Student: A lysine, with its long hydrocarbon stem and positive tip, stands out on a helix of our target, a bacterial diguanylate cyclase.

The target sequence is: MKVAFTSRGNSLDSEFDQVFGRAMYFIVYDTETNESETLENMAGVESAHGAGISAAKKIVDAKVEALVTGNCGPNAFNVLSGNGIKIYISNSKTVREALEEFKEGKLQTSNSPTKGGHWR

The starting minibinder, 63 residues long, is: QSILAFFMDFIKSLVEEDPDFSMEDFEDLYELIRKIIPKKEMDTFEKEMAKQKEKLEKKLAQQ

Predicted complex (target, then binder):
């Protein structure tokens, strides 16, 4: 199973990023092989337009089954959930910590987007 | 609710209500959704997306 994590850096020991659409990296972990790869989202961080949709497209194209993040805006949520990707919420400090919580089944799924006055 | 109905409701809401929804966002959603729409619904999808694209173009021109 492939799981993506929002990250501020390019490794499992990096700081976990709470905000999906503008995370600089996604760490994709394969729970069957215990290998990881890193996707860059640097263009999404610099975009003035709907970063959530662009980031969600990268996740869909990577063919992951789950996403672990801290916040997911309504646009990203709809793209991800419409493509059958489960979204898990974590407030961990590092990606490795969030991965351990995911493996232990401690993370809650999100059934709705983060509400706010800003659609990003 | 069908996949088509879900995504068309979503796109309509963005075009009508999101001041930051861009043509680039529209094009990204179009590419994503067209890959998962059943062939028998593709004509309907294309027609509805063309309507929403025109609405978005008019909205952006007023900015």
């Amino acid at each position: 199973m492939k799981v993506a994590f929002t990250s501020r850096g390019n490794s499992l020991d990096s700081e976990f990023d709470q905000v999906f659409g503008r995370a600089m990296y996604f760490i994709v972990y394969d729970t069957e092989t215990n290998e990881s790869e890193t996707l860059e989202n640097m263009a999404g961080v610099e975009s003035a337009h709907g970063a959530g949709i662009s980031a969600a497209k990268k996740i869909v194209d990577a063919k992951v089954e789950a996403l672990v993040t801290g916040n997911c805006g309504p646009n990203a949520f709809n793209v991800l959930s419409g493509n059958g990707i489960k979204i898990y919420i974590s407030n961990s400090k590092t990606v490795r910590e969030a991965l351990e919580e995911f493996k232990e089944g401690k993370l809650q799924t999100s059934n709705s987007p983060t509400k706010g006055g800003h659609w990003r | 609710q069908s996949i088509l109905a879900f995504f068309m409701d979503f796109i309509k809401s963005l075009v009508e209500e999101d001041p930051d929804f861009s043509m680039e966002d529209f094009e990204d959603l179009y590419e994503l959704i067209r890959k998962i729409i059943p062939k028998k619904e593709m004509d309907t999808f294309e027609k509805e997306m063309a309507k929403q694209k025109e609405k978005l173009e008019k909205k952006l021109a007023q900015q």

How should I read the comparisons?

Tutor: Structures and outcomes alike are computed rather than measured, so they may be mistaken. Each mutant carries substitutions in the binder and is compared with the baseline, the best design so far.

Student: How does F7H fare against the start?

Tutor: It is predicted to fare about equally. Histidine puts a smaller, more polar ring in helix 1, but neither design docks reliably, so there are no contacts to compare. The start remains the baseline.

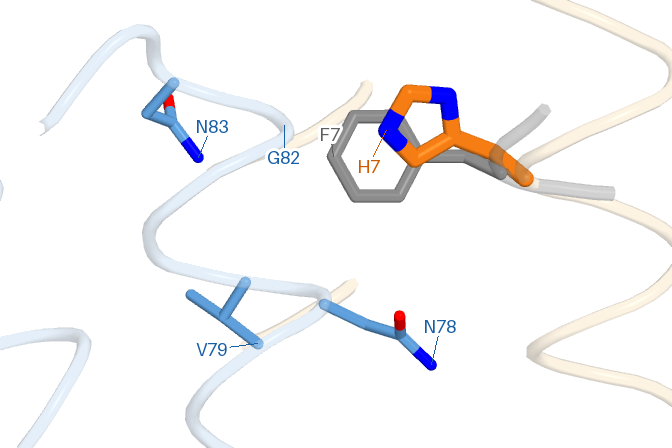
F7H, with the old side chain gray, the new one orange, and target N78, V79, G82 and N83 blue. Dashes in these pictures mark polar contacts in a single prediction; the description keeps to bonds found in a majority of the models.

Student: What does E17D do to complex formation?

Tutor: Complex formation is predicted to be favoured, and this becomes the baseline. The helix 1 side chain keeps its charge and shortens by one carbon. The binder now has a defined placement, yet D17 makes no lasting target contact, so the benefit is presumably indirect.

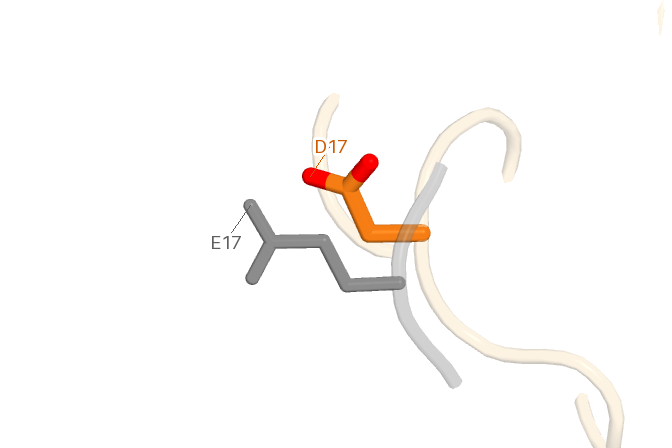
E17D, with no target residue close enough to draw.

Student: How would F21Y change engagement?

Tutor: It greatly weakens predicted engagement. The binder's loop residue F21 rests against target I53, whereas the mutant has no reliable placement. The added hydroxyl may suit those greasy surroundings poorly. F21 stays.

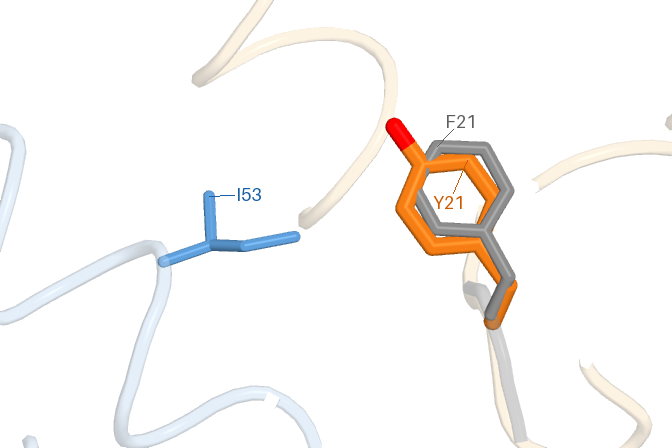
F21Y beside target I53.

Student: How does D28W fare?

Tutor: Far worse, by prediction, so D28 stays. From helix 2 it lies against target K57, and with tryptophan the docking becomes uncertain. A small acid plausibly suits that lysine better than a bulky, neutral ring.

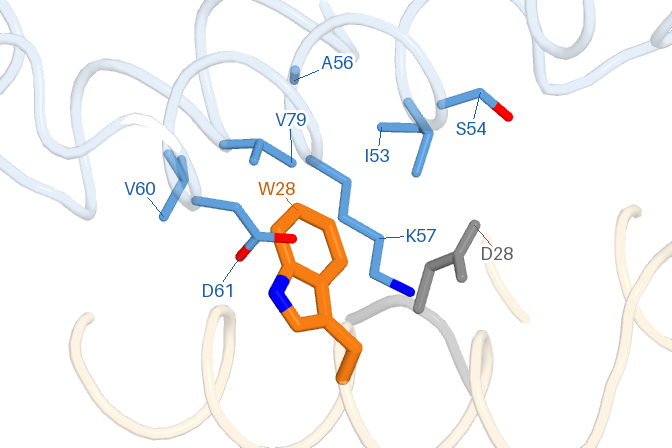
D28W with target I53, S54, K57 and their neighbours.

Student: And D18E together with L32Y?

Tutor: Complex formation is predicted to be strongly disfavoured, and both are dropped. In the baseline, loop residue D18 grazes target N75 and R120, while L32 in helix 2 nestles against target K57, V60 and V79. The mutant finds no dependable position. Tyrosine may be too large there, but either substitution could be responsible.

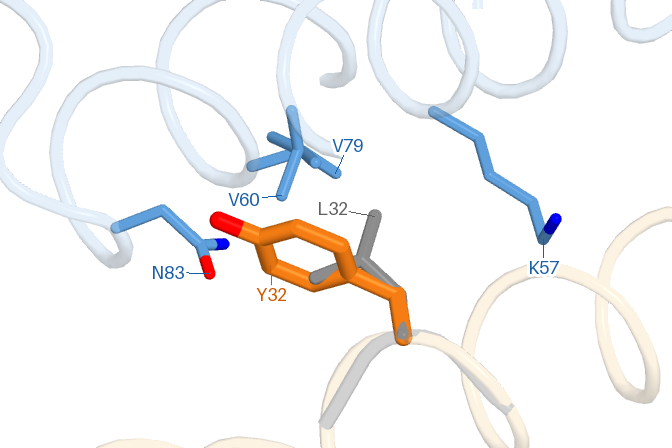
L32Y among target K57, V60, V79 and N83.

Student: Does Q62A change engagement?

Tutor: Predicted engagement is essentially unchanged. Neither glutamine nor alanine at this end of helix 3 holds a target contact. The baseline keeps Q62.

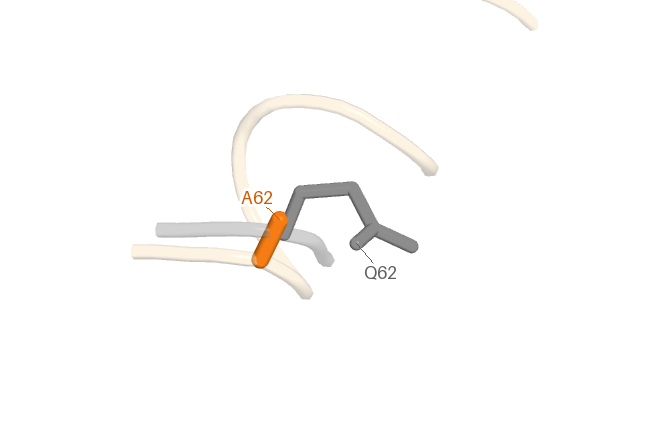
Q62A, with no target residue close enough to draw.

Student: How does F7H fare on the present baseline?

Tutor: It is predicted to fare worse, so F7 stays. Here the phenyl ring lies on target G82, and histidine leaves the docking unresolved. Glycine exposes backbone that a nonpolar ring may cover better. The earlier comparison had no defined interface to lose.

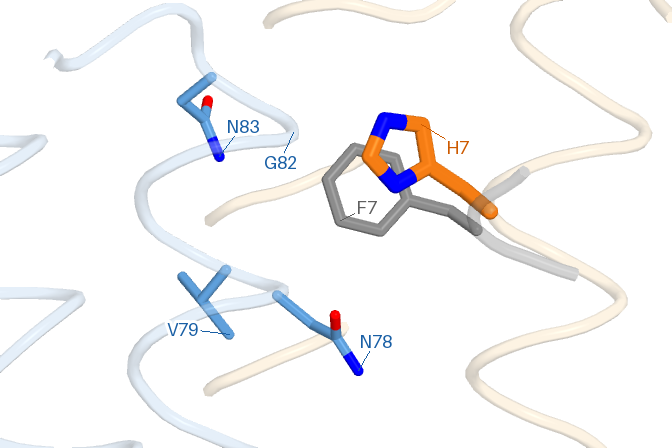
F7H near target N78, V79, G82 and N83.

Student: What about D18A with L29M?

Tutor: Complex formation is predicted to be heavily disfavoured, and neither is kept. Alanine removes the acid that skims target N75 and R120, while flexible methionine replaces a helix 2 leucine seated on target I53. No clear binding arrangement remains, and the two effects cannot be separated.

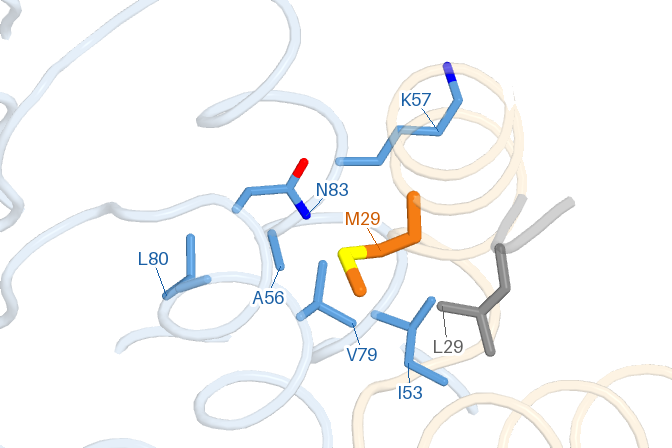
L29M with target I53, A56, K57 and their neighbours.

Student: How would F10M with I11V change engagement?

Tutor: The pair greatly strengthens predicted engagement and joins the baseline. In helix 1, F10 lies against target N75, N78 and V79, and M10 keeps N75 and V79. Position 11 has no stable target contact before or after.

The binder also shifts. Its F7 moves from target G82 to N78, its E31 meets target K57, and its L32 adds target A56, while its F21 and D25 leave target I53. Flexible methionine may let the helices settle differently, though valine could contribute too.

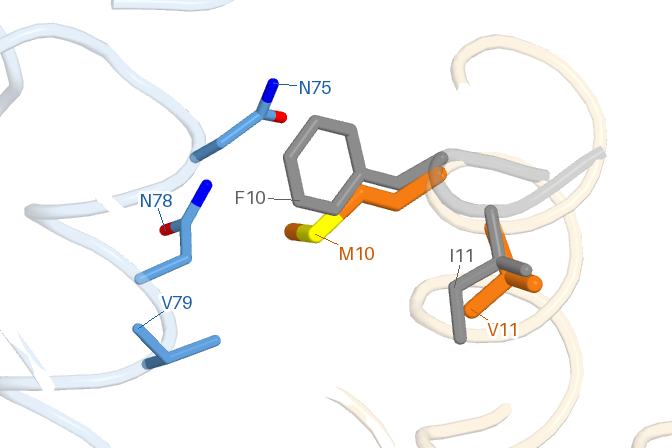
F10M and I11V with target N75, N78 and V79.

Student: How does L29A with L32E fare?

Tutor: It is predicted to fare far worse, with no trustworthy docking, so both leucines stay. Binder L29 covers target I53. Binder L32 contacts target A56, K57, V60 and V79, and makes a backbone hydrogen bond to target N83. Shrinking one leucine and charging the other probably strips this largely nonpolar patch of its cover.

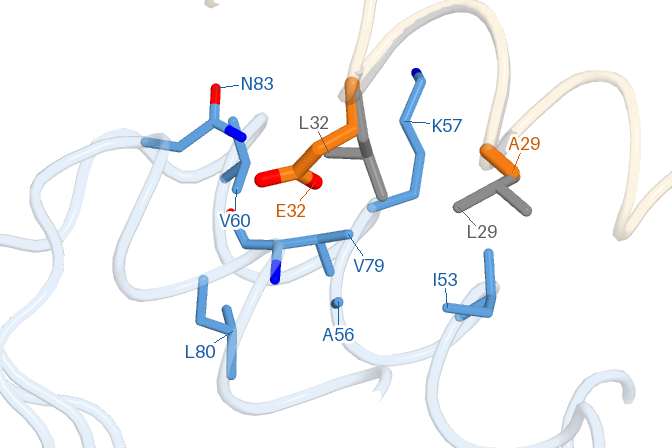
L29A and L32E with target I53, A56, K57, V60 and V79.

Student: What is expected of S13Q with L14V?

Tutor: Complex formation is predicted to be roughly unaffected, and the baseline stands. In helix 1, Q13 brushes target H118, where serine has no lasting contact. V14 rests on target H49, whereas leucine grazes target N75, and binder F21 regains target I53. Extra contacts need not make a better design.

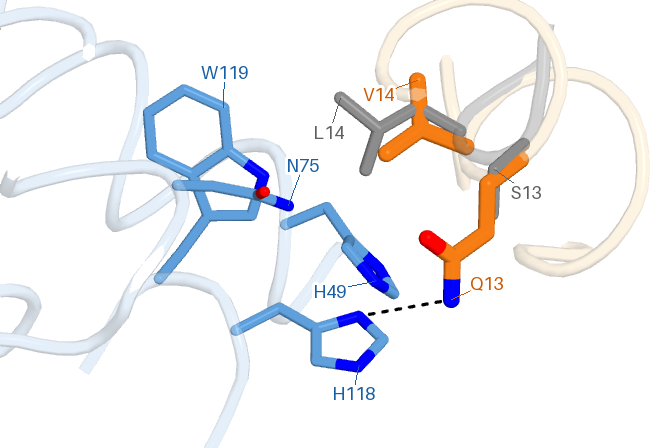
S13Q and L14V near target H49, N75, H118 and W119.

Student: And restoring starting residues with M10F and D17E?

Tutor: That sharply weakens predicted engagement, so M10 and D17 stay. Methionine reaches target N75 and V79, but phenylalanine reaches only N75. Neither acid at binder position 17 holds a target contact. Losing V79 may matter, but E17D helps on its own earlier, so its reversal may share the blame.

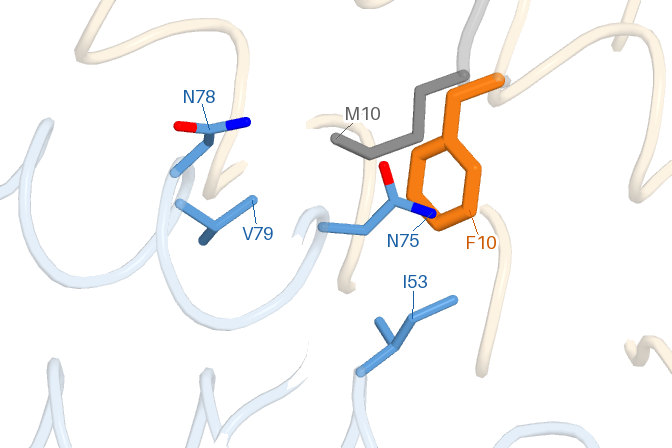
M10F with target I53, N75, N78 and V79.

Student: How does D18L fare?

Tutor: Far worse in the prediction, and D18 stays. The aspartate only skims target H49 and G50 in this baseline, yet leucine leaves the binder without a reliable placement. Such light contacts do not explain the loss. Aspartate may help shape the binder's loop.

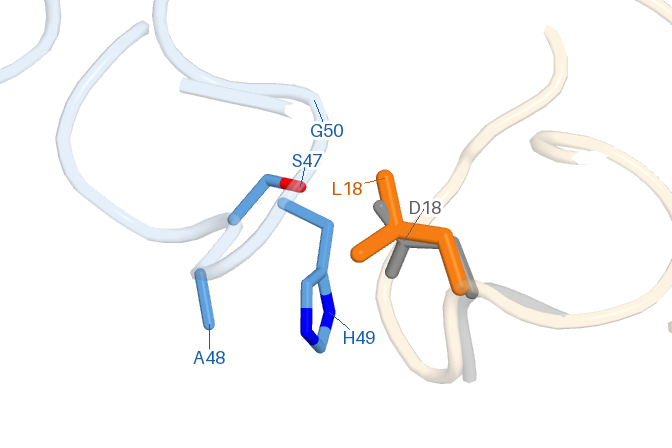
D18L near target S47, A48, H49 and G50.

Student: What does M42Y do?

Tutor: Complex formation is predicted to be favoured, and Y42 enters the baseline. Neither side chain at this helix 3 position stays in contact with the target, but binder K35 gains a salt bridge to target D61. Tyrosine might adjust how the binder's helices sit together.

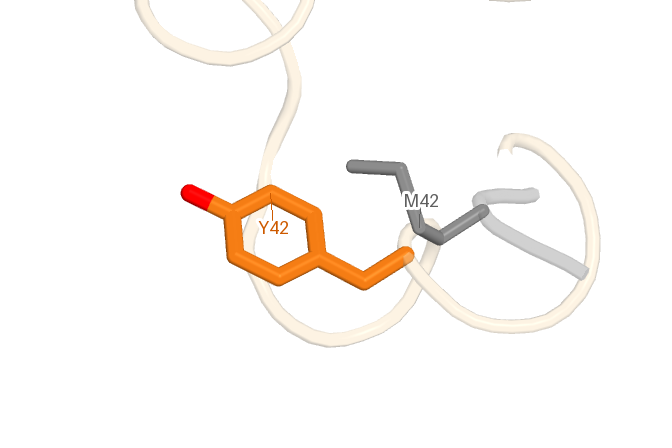
M42Y, with no target residue close enough to draw.

Student: How would F7M with L32I change engagement?

Tutor: It greatly weakens modelled engagement, and neither is kept. Binder F7 lies on target N78 and V79, whereas methionine merely brushes N78 and G82. Isoleucine keeps target K57 and V79 but loses A56, V60 and the backbone hydrogen bond to N83. The binder shifts, its D25 gaining a hydrogen bond to the backbone of target G50. Isoleucine branches nearer the backbone and may fit less well, though the lost ring could matter as much.

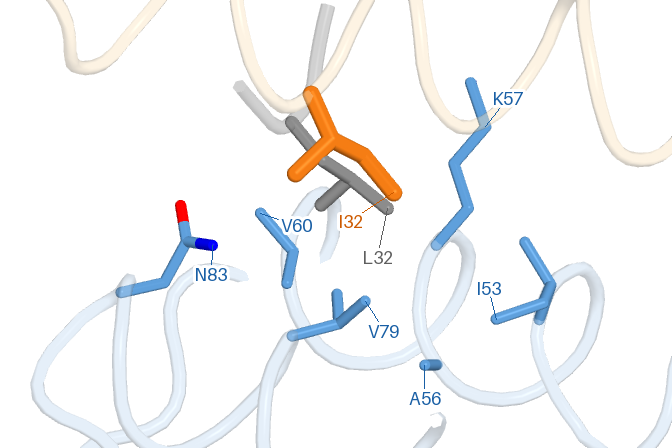
L32I among target A56, K57, V60, V79 and N83.

Student: How does E31L fare?

Tutor: It is expected to fare far worse, so E31 stays. This helix 2 glutamate lies along target K57, which leucine hardly reaches. The lysine probably prefers a neighbour that both covers its stem and complements its charge.

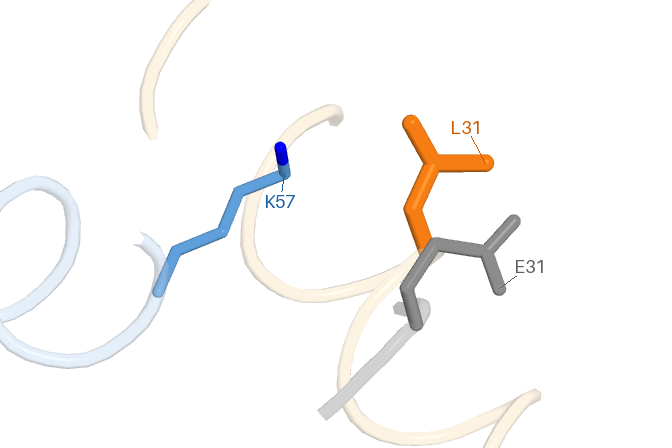
E31L beside target K57.

Student: What about D18Q?

Tutor: Complex formation is predicted to be strongly disfavoured, and D18 stays. It now forms a salt bridge with target R120, and with neutral glutamine the docking is uncertain. Charge may be only part of the reason: leucine does badly in a baseline without that bridge, and so does glutamate, albeit paired with L32Y.

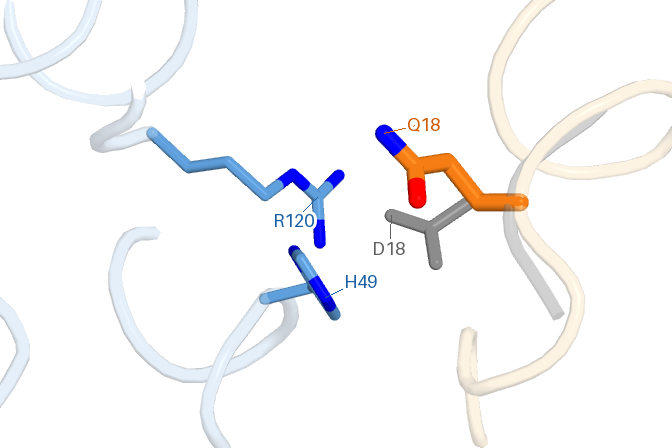
D18Q near target H49 and R120.

Student: How would F7W change engagement?

Tutor: It weakens predicted engagement, so F7 stays. Tryptophan still rests on target N78 and V79, and binder D25 and D28 gain hydrogen bonds to target S54, but binder L32 loses target A56. The larger ring may nudge that leucine out of its best fit.

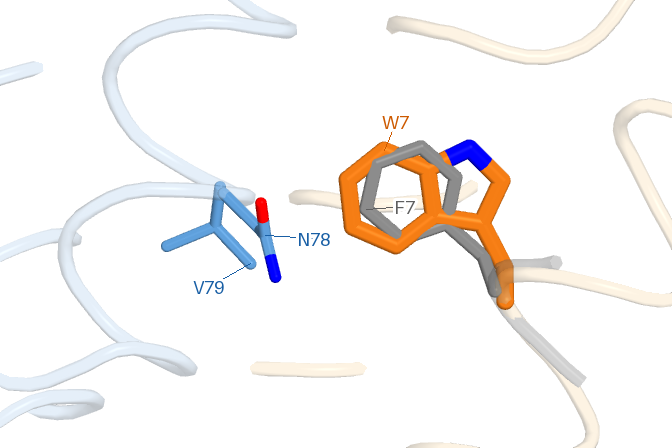
F7W beside target N78 and V79.

Student: How does L32N fare?

Tutor: It is predicted to fare far worse, and L32 stays. Leucine's contacts with target A56, K57, V60, V79 and N83 give way to an undefined docking. Asparagine is similar in shape but polar, which suggests that this patch needs a hydrocarbon side chain.

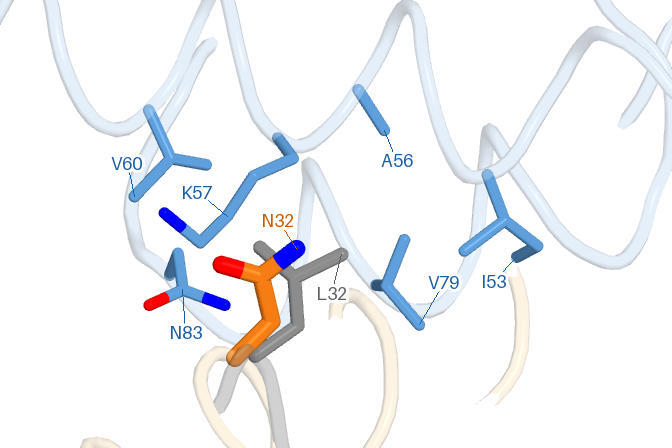
L32N among target A56, K57, V60, V79 and N83.

Student: Which design is best overall?

Tutor: The one carrying F10M, I11V, E17D and M42Y. It is predicted to fare far better than the start, with a confidently modelled interface.

Its sequence is: QSILAFFMDMVKSLVEDDPDFSMEDFEDLYELIRKIIPKKEYDTFEKEMAKQKEKLEKKLAQQ

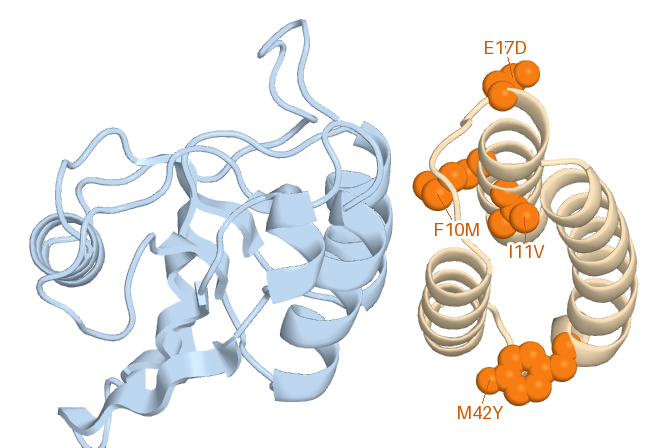
The final complex, with the target pale blue, the binder pale orange, and side chains that differ from the start as orange spheres.

Student: So what does this target want from a binder?

Tutor: The predictions favour a nonpolar centre with charged partners around it. On binder helix 2, leucine at 32 covers target A56, K57, V60 and V79, flanked by L29 on target I53 and I36 on target G82 and N83. From helix 1, the rings of F6 and F7 and the flexible M10 together cover target N75, N78 and V79.

Around that centre, they favour acids at binder positions 28 and 31 beside target K57, aspartate at 18 facing target R120, and lysine at 35 facing target D61. The case for binder F6, K35 and I36 rests on contacts alone, while D17 and Y42 appear to help indirectly.

The predictions argue against making binder position 32 polar, replacing the acids at 18, 28 or 31 with neutral side chains, and giving position 7 a larger or more polar ring.